Antibody variants against Holo from Actinomycetes

A helical glutamate sits at the center of this site on Holo, a protein from Actinomycetes, where the starting antibody Fv meets it with both side chains and backbone. All structures and outcomes here are computed predictions, and none comes from a binding experiment.

Target sequence: MTQQTTAPIDVIKEWILGKHEDRTDVAADEDLIENRLVDSLSFVEFVFLIEETAGVEIDLDNLDINDVRTLDAIEKRFLAG

Starting design: VH: QVQLQESGPGLVKPSETLSLTCTVSGFSVSPYALHWVRQAPGKGLEWLGVILLSLNTYYNTPFTSRLTISVDTSKNQFSLKLSSVTAADTAVYYCARSHLMAIDHWGQGTLVTVSS VL: EIVLTQSPDFQSVTPKEKVTITCRASQSLSLKLHWYQQKPDQSPKLLIKHVSTLESGIPSRFSGSGSGTDFTLTINSLEAEDAATYYCQQSRVLPWTFGQGTKLEIK

The predicted pose of the binder on its target:
């Protein structure tokens, strides 16, 4: 029996918002990289968050950046059940 | 203040089920991976299992048939049940949370003794 | 399953000396190697995450290094309160595993 109270994609969204006091929302198709919502300093933590949320291993050396560029892409690639 | 606190019986009879609850404060259980780890007296740390945000559980190999980890978000708690215990299950049990793949907070631990 | 082997199992150390503890993994780990300190009768405490990132509130005399299968925890000038057991832990592969521990005592 599965109990779920927070959508997995919302965990990632809230992590992003917690790092950006100037934002109240992030659109699902918004480019996280181009808009500097995730940058080179936070990228490794961002990937670890996705791995932990999804329960999967992500190989940073072979990751297609487009799979993590938007919340929609993350959800489709890693969080679709 | 992030805090985790284990509770449950300190003495359990062989063949019965060990049942522990972890009550958390300072964070909501739902956005974190939640773990149980134990330590037999004088021994090292043994990872037992995790419940993820997806509510998927993963258990260490020796425990796959006996261990259940569950969460109750309305009470901000998660729990462990270990069935068919023996003296080998005597240990201090820790609840813990992880963030970004590292265990960043641990409960105080509670000693559970399995004895007749 | 990834086995972590620490060295040494035990070390008697002098205050203000530099201490190194090693952790060797049976398979390559990316940044998913962490170090914990456990003082007698206390819970473990995270010291270093992701190989080399010092956890908030941990003194700067602690540092971590390594890559692949070989990792090191360093205490650059040992203090008396550093007497404890130290564990490495990997989070690359489920089940997560700990090293067997390294106990440091003060001479």
């Amino acid at each position: 029996m599965t109990q779920q109270t927070t959508a997995p994609i919302d965990v990632i969204k809230e992590w992003i918002l917690g790092k950006h006091e100037d934002r109240t929302d992030v659109a699902a198709d918004e480019d996280l990289i181009e808009n500097r919502l995730v940058d080179s300093l936070s990228f490794v933590e961002f990937v670890f968050l996705i791995e932990e949320t999804a329960g999967v291993e992500i190989d940073l050396d072979n990751l297609d950046i487009n799979d993590v560029r938007t919340l929609d892409a993350i959800e489709k690639r890693f969080l679709a059940g | 203040q992030v805090q985790l606190q284990e509770s449950g019986p300190g003495l359990v009879k062989p063949s019965e089920t060990l049942s522990l609850t972890c009550t958390v404060s300072g964070f909501s259980v739902s956005p974190y991976a939640l773990h149980w780890v134990r330590q037999a007296p004088g021994k090292g740390l043994e990872w037992l299992g995790v419940i993820l945000l997806s509510l998927n559980t993963y258990y260490n190999t020796p425990f796959t048939s006996r261990l259940t980890i569950s969460v109750d978000t309305s009470k901000n708690q998660f729990s462990l049940k270990l069935s068919s215990v023996t003296a080998a299950d005597t240990a201090v049990y820790y609840c813990a949370r992880s963030h970004l793949m590292a265990i960043d907070h641990w409960g105080q631990g509670t000693l559970v003794t399995v004895s007749s | 399953e990834i086995v972590l082997t620490q060295s040494p199992d035990f070390q008697s150390v002098t205050p203000k000396e530099k201490v190194t503890i090693t952790c060797r993994a049976s398979q390559s780990l990316s940044l998913k190697l962490h170090w914990y300190q456990q003082k007698p009768d206390q819970s473990p405490k995270l010291l270093i995450k992701h190989v080399s990132t010092l956890e908030s509130g941990i003194p700067s005399r602690f540092s971590g290094s390594g890559s692949g299968t070989d990792f090191t925890l360093t205490i650059n000038s040992l203090e008396a309160e550093d007497a404890a057991t130290y564990y490495c832990q990997q989070s690359r592969v489920l089940p997560w595993t700990f090293g067997q521990g390294t106990k440091l005592e003060i001479k």

HC and LC denote the antibody's heavy and light chains, each numbered sequentially. The glutamate is target Glu52, hydrogen-bonded to HC Ser98 and the backbone of HC Leu100 and Met101. Nearby, target Phe48 lies against HC Met101 and LC Leu31, Lys32 and His50. Each candidate is built on the current lead and compared with it, beginning with this design.

What happens with histidine in place of HC Leu100?

The candidate ranks far lower and is dropped. In CDR-H3, the leucine rests against target Glu45 and Leu49 while its backbone bonds to Glu52. The histidine version cannot be placed reliably on the target, so a need for a nonpolar side chain here is only an inference.

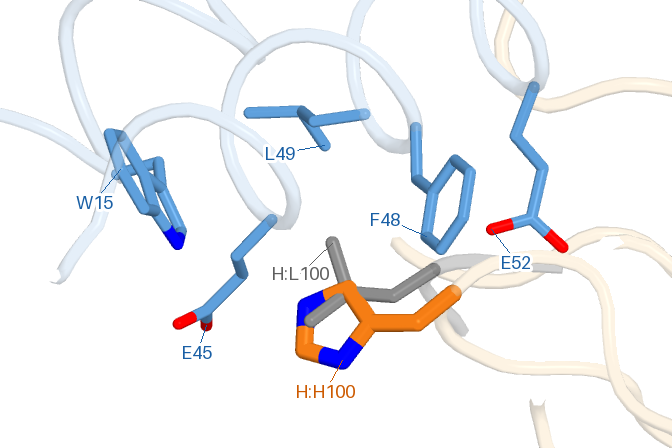
Histidine (orange) in place of HC Leu100 (gray), with target Trp15, Glu45, Phe48, Leu49 and Glu52 in blue. These views use one predicted model apiece and draw its polar contacts as dashes; a bond that most other predictions lack is treated as absent in the text.

How does leucine fare in place of HC Met101?

It brings a large predicted gain and becomes the current lead. Both CDR-H3 residues touch target Phe48, Glu51 and Glu52 and make the backbone hydrogen bond to Glu52. The contacts therefore leave the gain unexplained, though the less flexible leucine may fit more snugly.

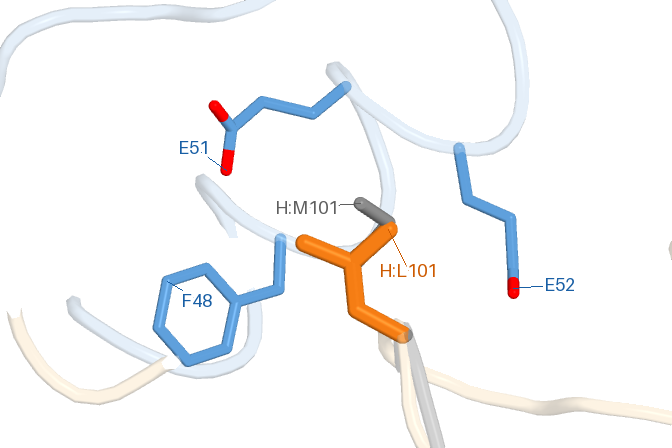
Leucine in place of HC Met101, beside target Phe48, Glu51 and Glu52.

What about isoleucine in place of HC Leu101?

The calculation disfavors it, and leucine stays. Isoleucine keeps the contacts with target Phe48 and Glu52, including the backbone bond, but no longer reaches Glu51. The two side chains are isomers, which suggests that the position of the branch matters.

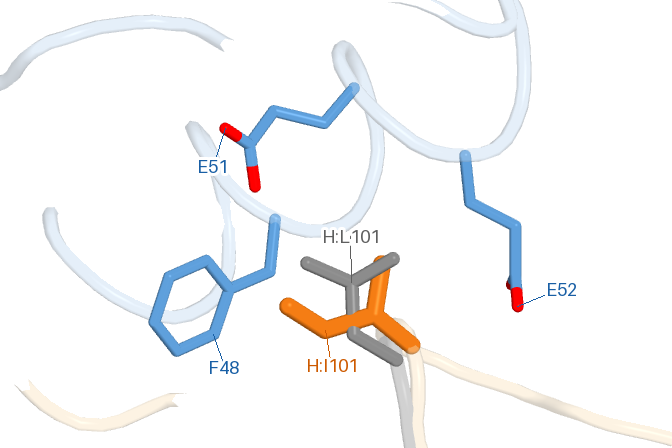
Isoleucine in place of HC Leu101, with target Phe48, Glu51 and Glu52.

What does leucine do in place of HC Ser54?

The ranking hardly moves, and serine is retained. This CDR-H2 serine has no consistent contact with the target, whereas leucine touches target Pro8, as does its neighbor HC Leu53 in this candidate. Extra nonpolar contact here seems to add little.

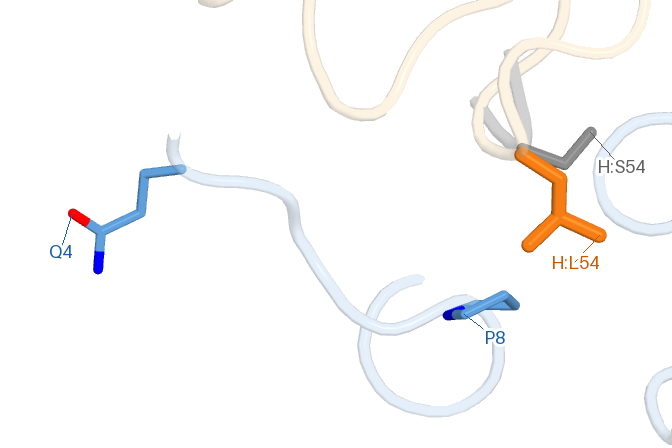
Leucine in place of HC Ser54, near target Gln4 and Pro8.

Where does phenylalanine in place of HC Ser98 rank?

It ranks far below the current lead. The CDR-H3 serine hydrogen-bonds to target Glu52, and with phenylalanine no dependable model of the complex emerges. A large ring without a hydroxyl plausibly removes that bond and crowds the glutamate.

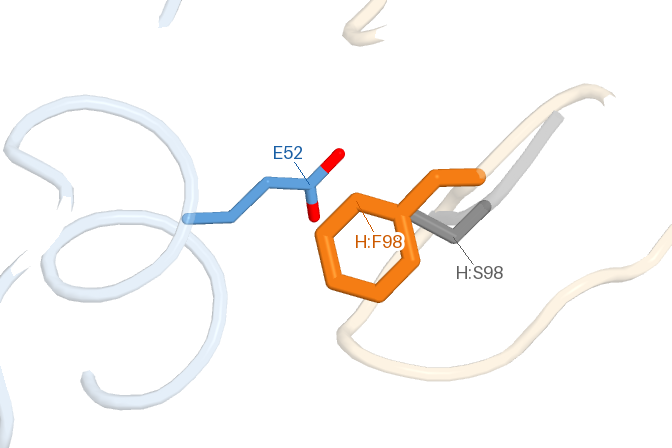
Phenylalanine in place of HC Ser98, with target Glu52.

What comes of phenylalanine in place of LC His50?

The result is a predicted loss, so histidine remains. Either ring in this CDR-L2 position lies against target Phe48. However, LC Leu31 loses its contact with Phe48, while HC Pro31 gains one with target Val11. The larger ring may disturb the fit around Phe48.

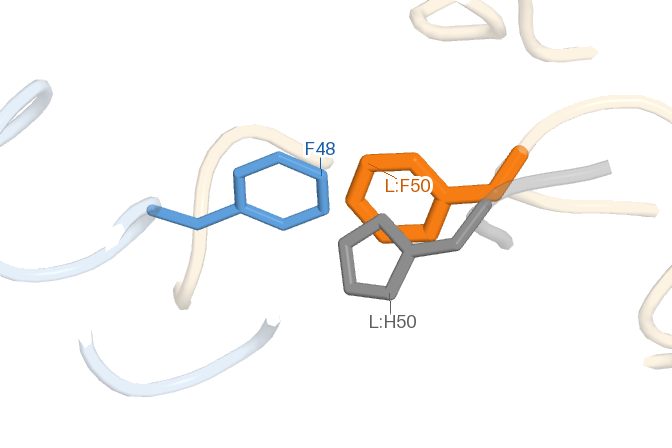
Phenylalanine in place of LC His50, next to target Phe48.

And lysine in place of HC Pro31?

This candidate ranks far higher and takes over as the current lead. The CDR-H1 proline only grazes target Val11, while lysine lies along Thr6 and forms a salt bridge with Glu14. Pairing a long, positive side chain with a previously unengaged carboxylate is a likely source of the gain.

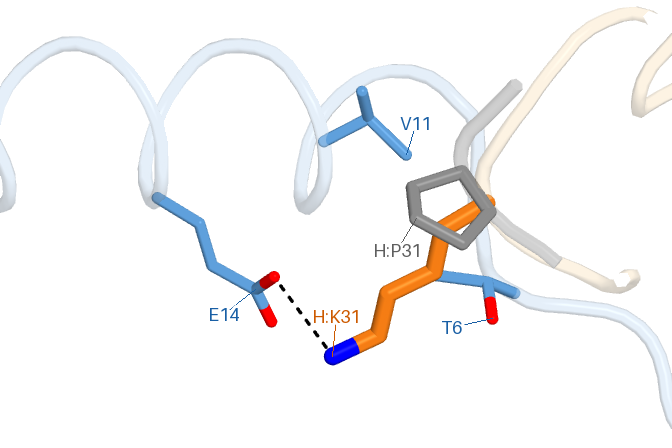
Lysine in place of HC Pro31, with target Thr6, Val11 and Glu14.

What is the effect of lysine in place of HC Tyr58?

The candidate is about level by the score and is not carried forward. Neither residue holds a stable contact with the target from this CDR-H2 position. Elsewhere, LC Leu31 picks up target Val44 and LC Arg92 stops resting against Glu57. A positive charge without a partner appears to offer little.

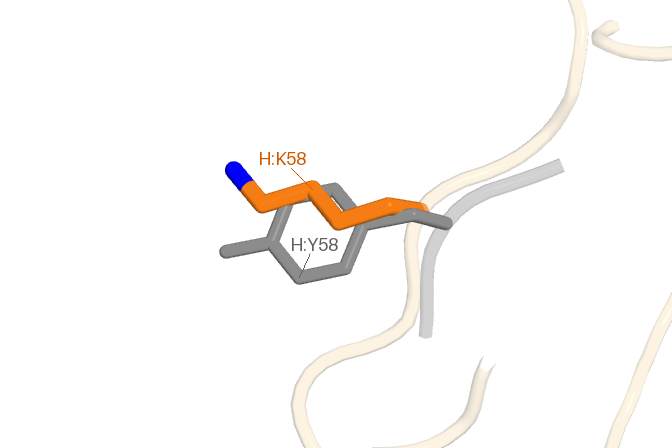
Lysine in place of HC Tyr58, with no target residue close enough to draw.

How does a candidate fare with glycine in place of both HC Ala33 and LC Leu31?

It is inferior by the score, and neither mutation is kept. The CDR-H1 alanine sits against target Glu52 and the CDR-L1 leucine against Phe48, but the glycines scarcely reach them. Lost packing or looser loops could be responsible, and the two effects cannot be separated.

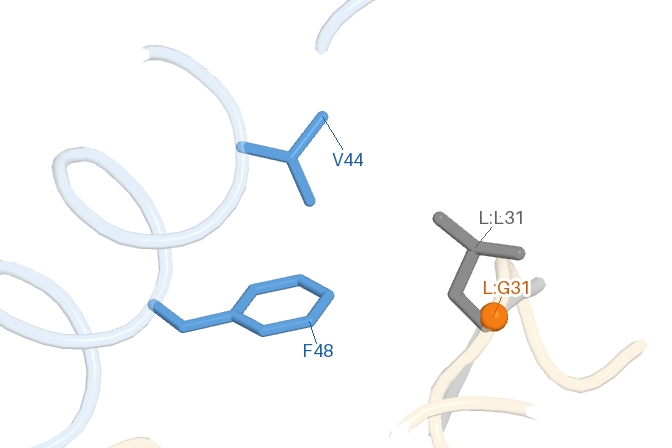
Glycine in place of LC Leu31, near target Val44 and Phe48.

What about threonine in place of HC Ser98, together with valine in place of HC Leu101?

The pair gives a large predicted loss and is set aside. Threonine preserves the hydrogen bond to target Glu52. Valine still touches Phe48 and Glu52, but loses Glu51 and the backbone bond to Glu52. Like isoleucine, it branches close to the backbone and may fit poorly, although threonine could share the blame.

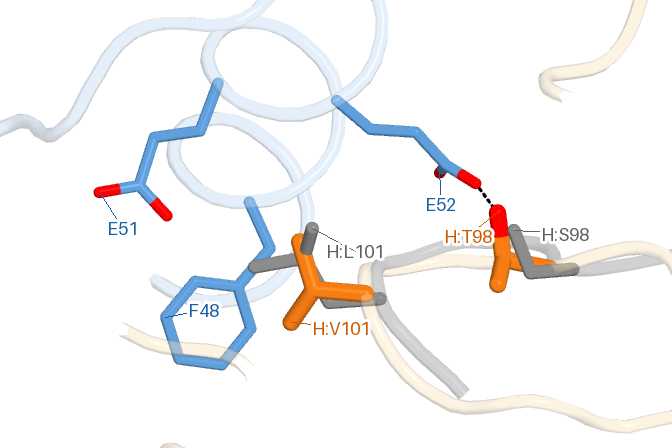
Threonine in place of HC Ser98 and valine in place of HC Leu101, with target Phe48, Glu51 and Glu52.

What does glutamate do in place of HC Leu101?

It is strongly disfavored by the calculation, and leucine stays. Glutamate retains contact with target Phe48 and Glu51 and the backbone bond to Glu52, but puts a negative charge close to Glu51. Repulsion is the likely cost. LC Leu31 also gains target Val44, while LC Arg92 loses its packing against Glu57.

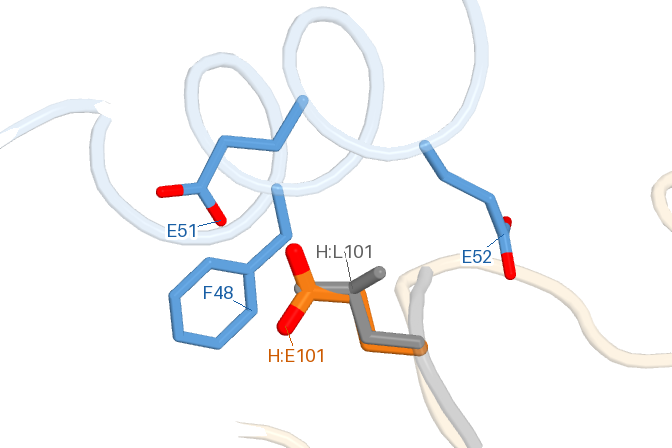
Glutamate in place of HC Leu101, beside target Phe48, Glu51 and Glu52.

What follows from tyrosine in place of HC Lys31 plus isoleucine in place of LC His50?

The candidate ranks lower and is dropped. Tyrosine touches and hydrogen-bonds to target Thr6 but gives up the Glu14 salt bridge, while isoleucine maintains contact with Phe48. Among other shifts, HC Ser30 loses its bond to target Thr6 and HC Leu53 leaves Val11. The missing salt bridge is a plausible cause, but neither mutation is tested alone.

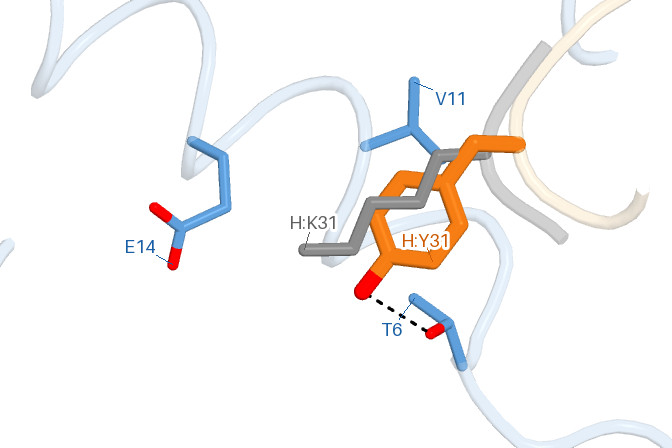
Tyrosine in place of HC Lys31, with target Thr6, Val11 and Glu14.

Does lysine in place of LC Val93 change the ranking?

Not appreciably, and the current lead stands. The CDR-L3 valine has no regular partner, while lysine forms a salt bridge with target Glu57. HC Leu55 also reaches target Gln3, but LC Arg92 no longer lies against Glu57. The adjacent positive residues may be competing for the same carboxylate.

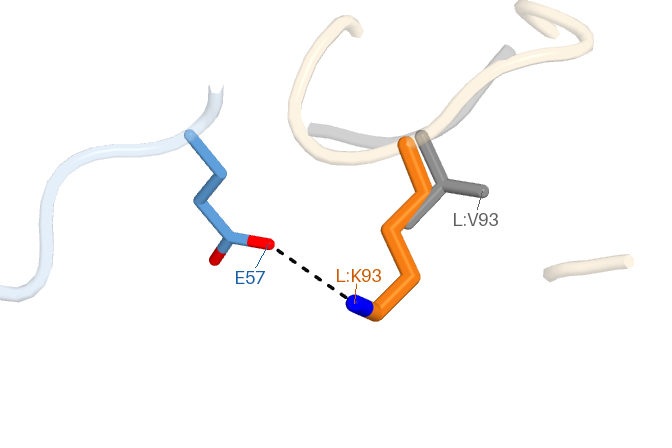
Lysine in place of LC Val93, near target Glu57.

How does lysine fare in place of HC Ala33?

It is far inferior by the score, so alanine remains. Lysine touches target Glu52, as alanine does, without forming a salt bridge. HC His99 gains a backbone bond to Glu52, and LC Arg92 loses packing against target Glu57. The space beside Glu52 may be too tight for a long side chain, even one of opposite charge.

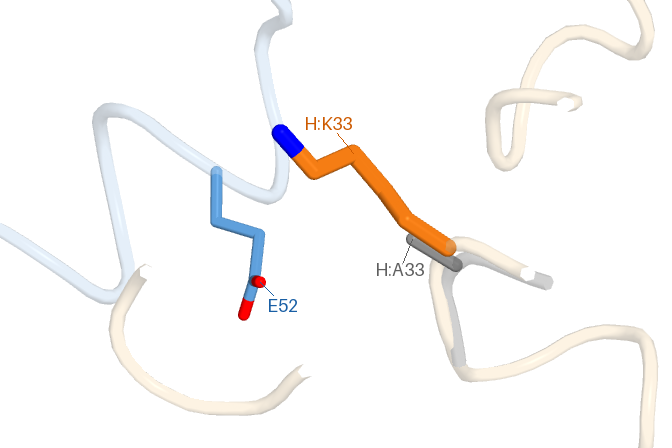
Lysine in place of HC Ala33, beside target Glu52.

What happens with tryptophan in place of HC Leu53?

A large predicted loss rules it out. The CDR-H2 leucine touches target Val11, and tryptophan extends this to Glu52 and Thr53. HC Leu55 gains target Gln3, but HC Lys31 comes away from Thr6. Despite its broader contact, the bulky ring probably forces its surroundings out of position.

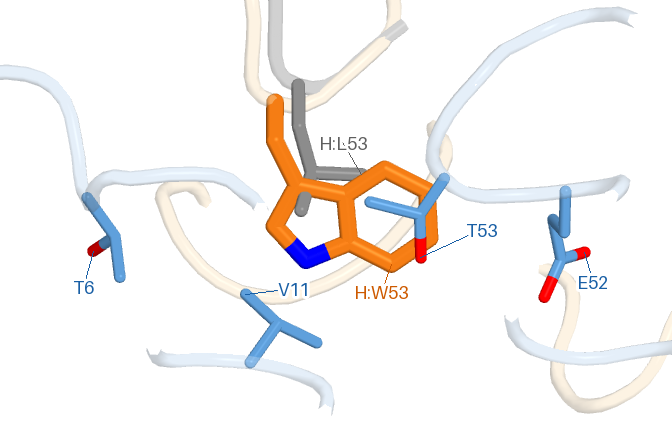
Tryptophan in place of HC Leu53, among target Thr6, Val11, Glu52 and Thr53.

Where does aspartate in place of LC Leu31 rank?

It ranks much lower and is not kept. Aspartate still meets target Phe48, but a carboxylate is a poor substitute for leucine against a nonpolar ring. The backbone bond to target Glu52 from HC Leu101 also disappears, and one from HC His99 appears, suggesting that the disturbance spreads to CDR-H3.

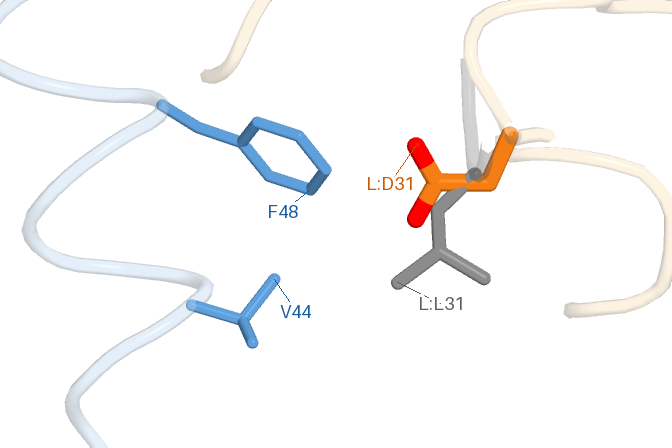
Aspartate in place of LC Leu31, with target Val44 and Phe48.

What comes of valine in place of HC Leu53, combined with tyrosine in place of LC Leu94?

The pair is favored by the calculation, and both mutations enter the current lead. Valine keeps target Val11 and adds Pro8. In CDR-L3, tyrosine brushes target Gly55, where leucine has no lasting contact. The smaller valine may suit its nonpolar patch better, but either mutation could account for the gain.

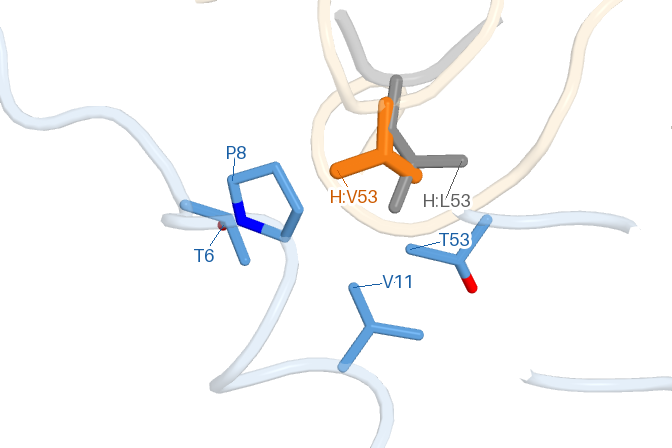
Valine in place of HC Leu53, with target Thr6, Pro8, Val11 and Thr53.

And histidine in place of HC Tyr58, with lysine in place of LC Arg92?

The calculation is essentially indifferent, so neither is adopted. Histidine skims target Gly55 just as tyrosine does, and lysine reproduces arginine's packing and salt bridge with Glu57. LC Tyr94 settles more closely against Gly55. Both replacements appear to do the same job as the originals.

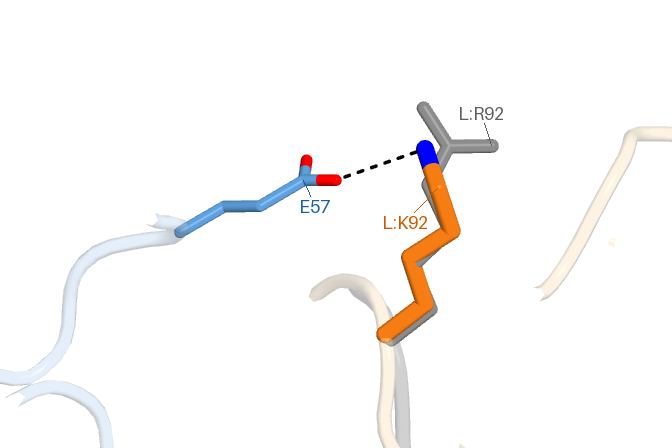
Lysine in place of LC Arg92, next to target Glu57.

Which design ranks highest overall?

It carries lysine in place of HC Pro31, valine in place of HC Leu53, leucine in place of HC Met101 and tyrosine in place of LC Leu94. It ranks far above the start, and its interface is predicted with confidence.

Final design: VH: QVQLQESGPGLVKPSETLSLTCTVSGFSVSKYALHWVRQAPGKGLEWLGVILVSLNTYYNTPFTSRLTISVDTSKNQFSLKLSSVTAADTAVYYCARSHLLAIDHWGQGTLVTVSS VL: EIVLTQSPDFQSVTPKEKVTITCRASQSLSLKLHWYQQKPDQSPKLLIKHVSTLESGIPSRFSGSGSGTDFTLTINSLEAEDAATYYCQQSRVYPWTFGQGTKLEIK

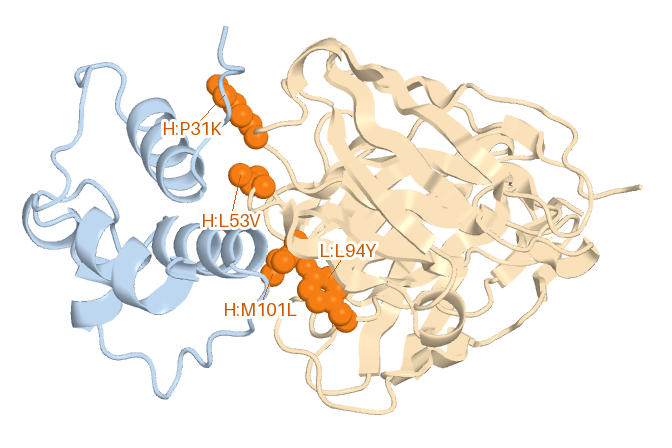
The whole final complex, with the target pale blue, the binder pale orange and the side chains that differ from the start as orange spheres.

What does this target want from a binder?

The predictions favor holding target Glu52 with hydrogen bonds from HC Ser98 and the backbone of HC Leu100 and Leu101, with a small alanine alongside at HC 33. Around target Phe48, they favor leucine at HC 101 and LC 31 and histidine at LC 50. A compact nonpolar residue at HC 53 suits target Pro8 and Val11, although valine's advantage is seen only together with LC Tyr94.

Positive charges fit where they can reach a glutamate of their own: HC Lys31 pairs with target Glu14, LC Lys32 with Glu51, and arginine or lysine at LC 92 with Glu57. Further lysines at HC 58 or LC 93 bring no predicted benefit.

The predictions disfavor bulky replacements at HC 33, 53 and 98, histidine at HC 100, branching close to the backbone at HC 101, and acidic residues facing target Phe48 and Glu51. They appear to reward close fit and well-placed charge more than added contact alone.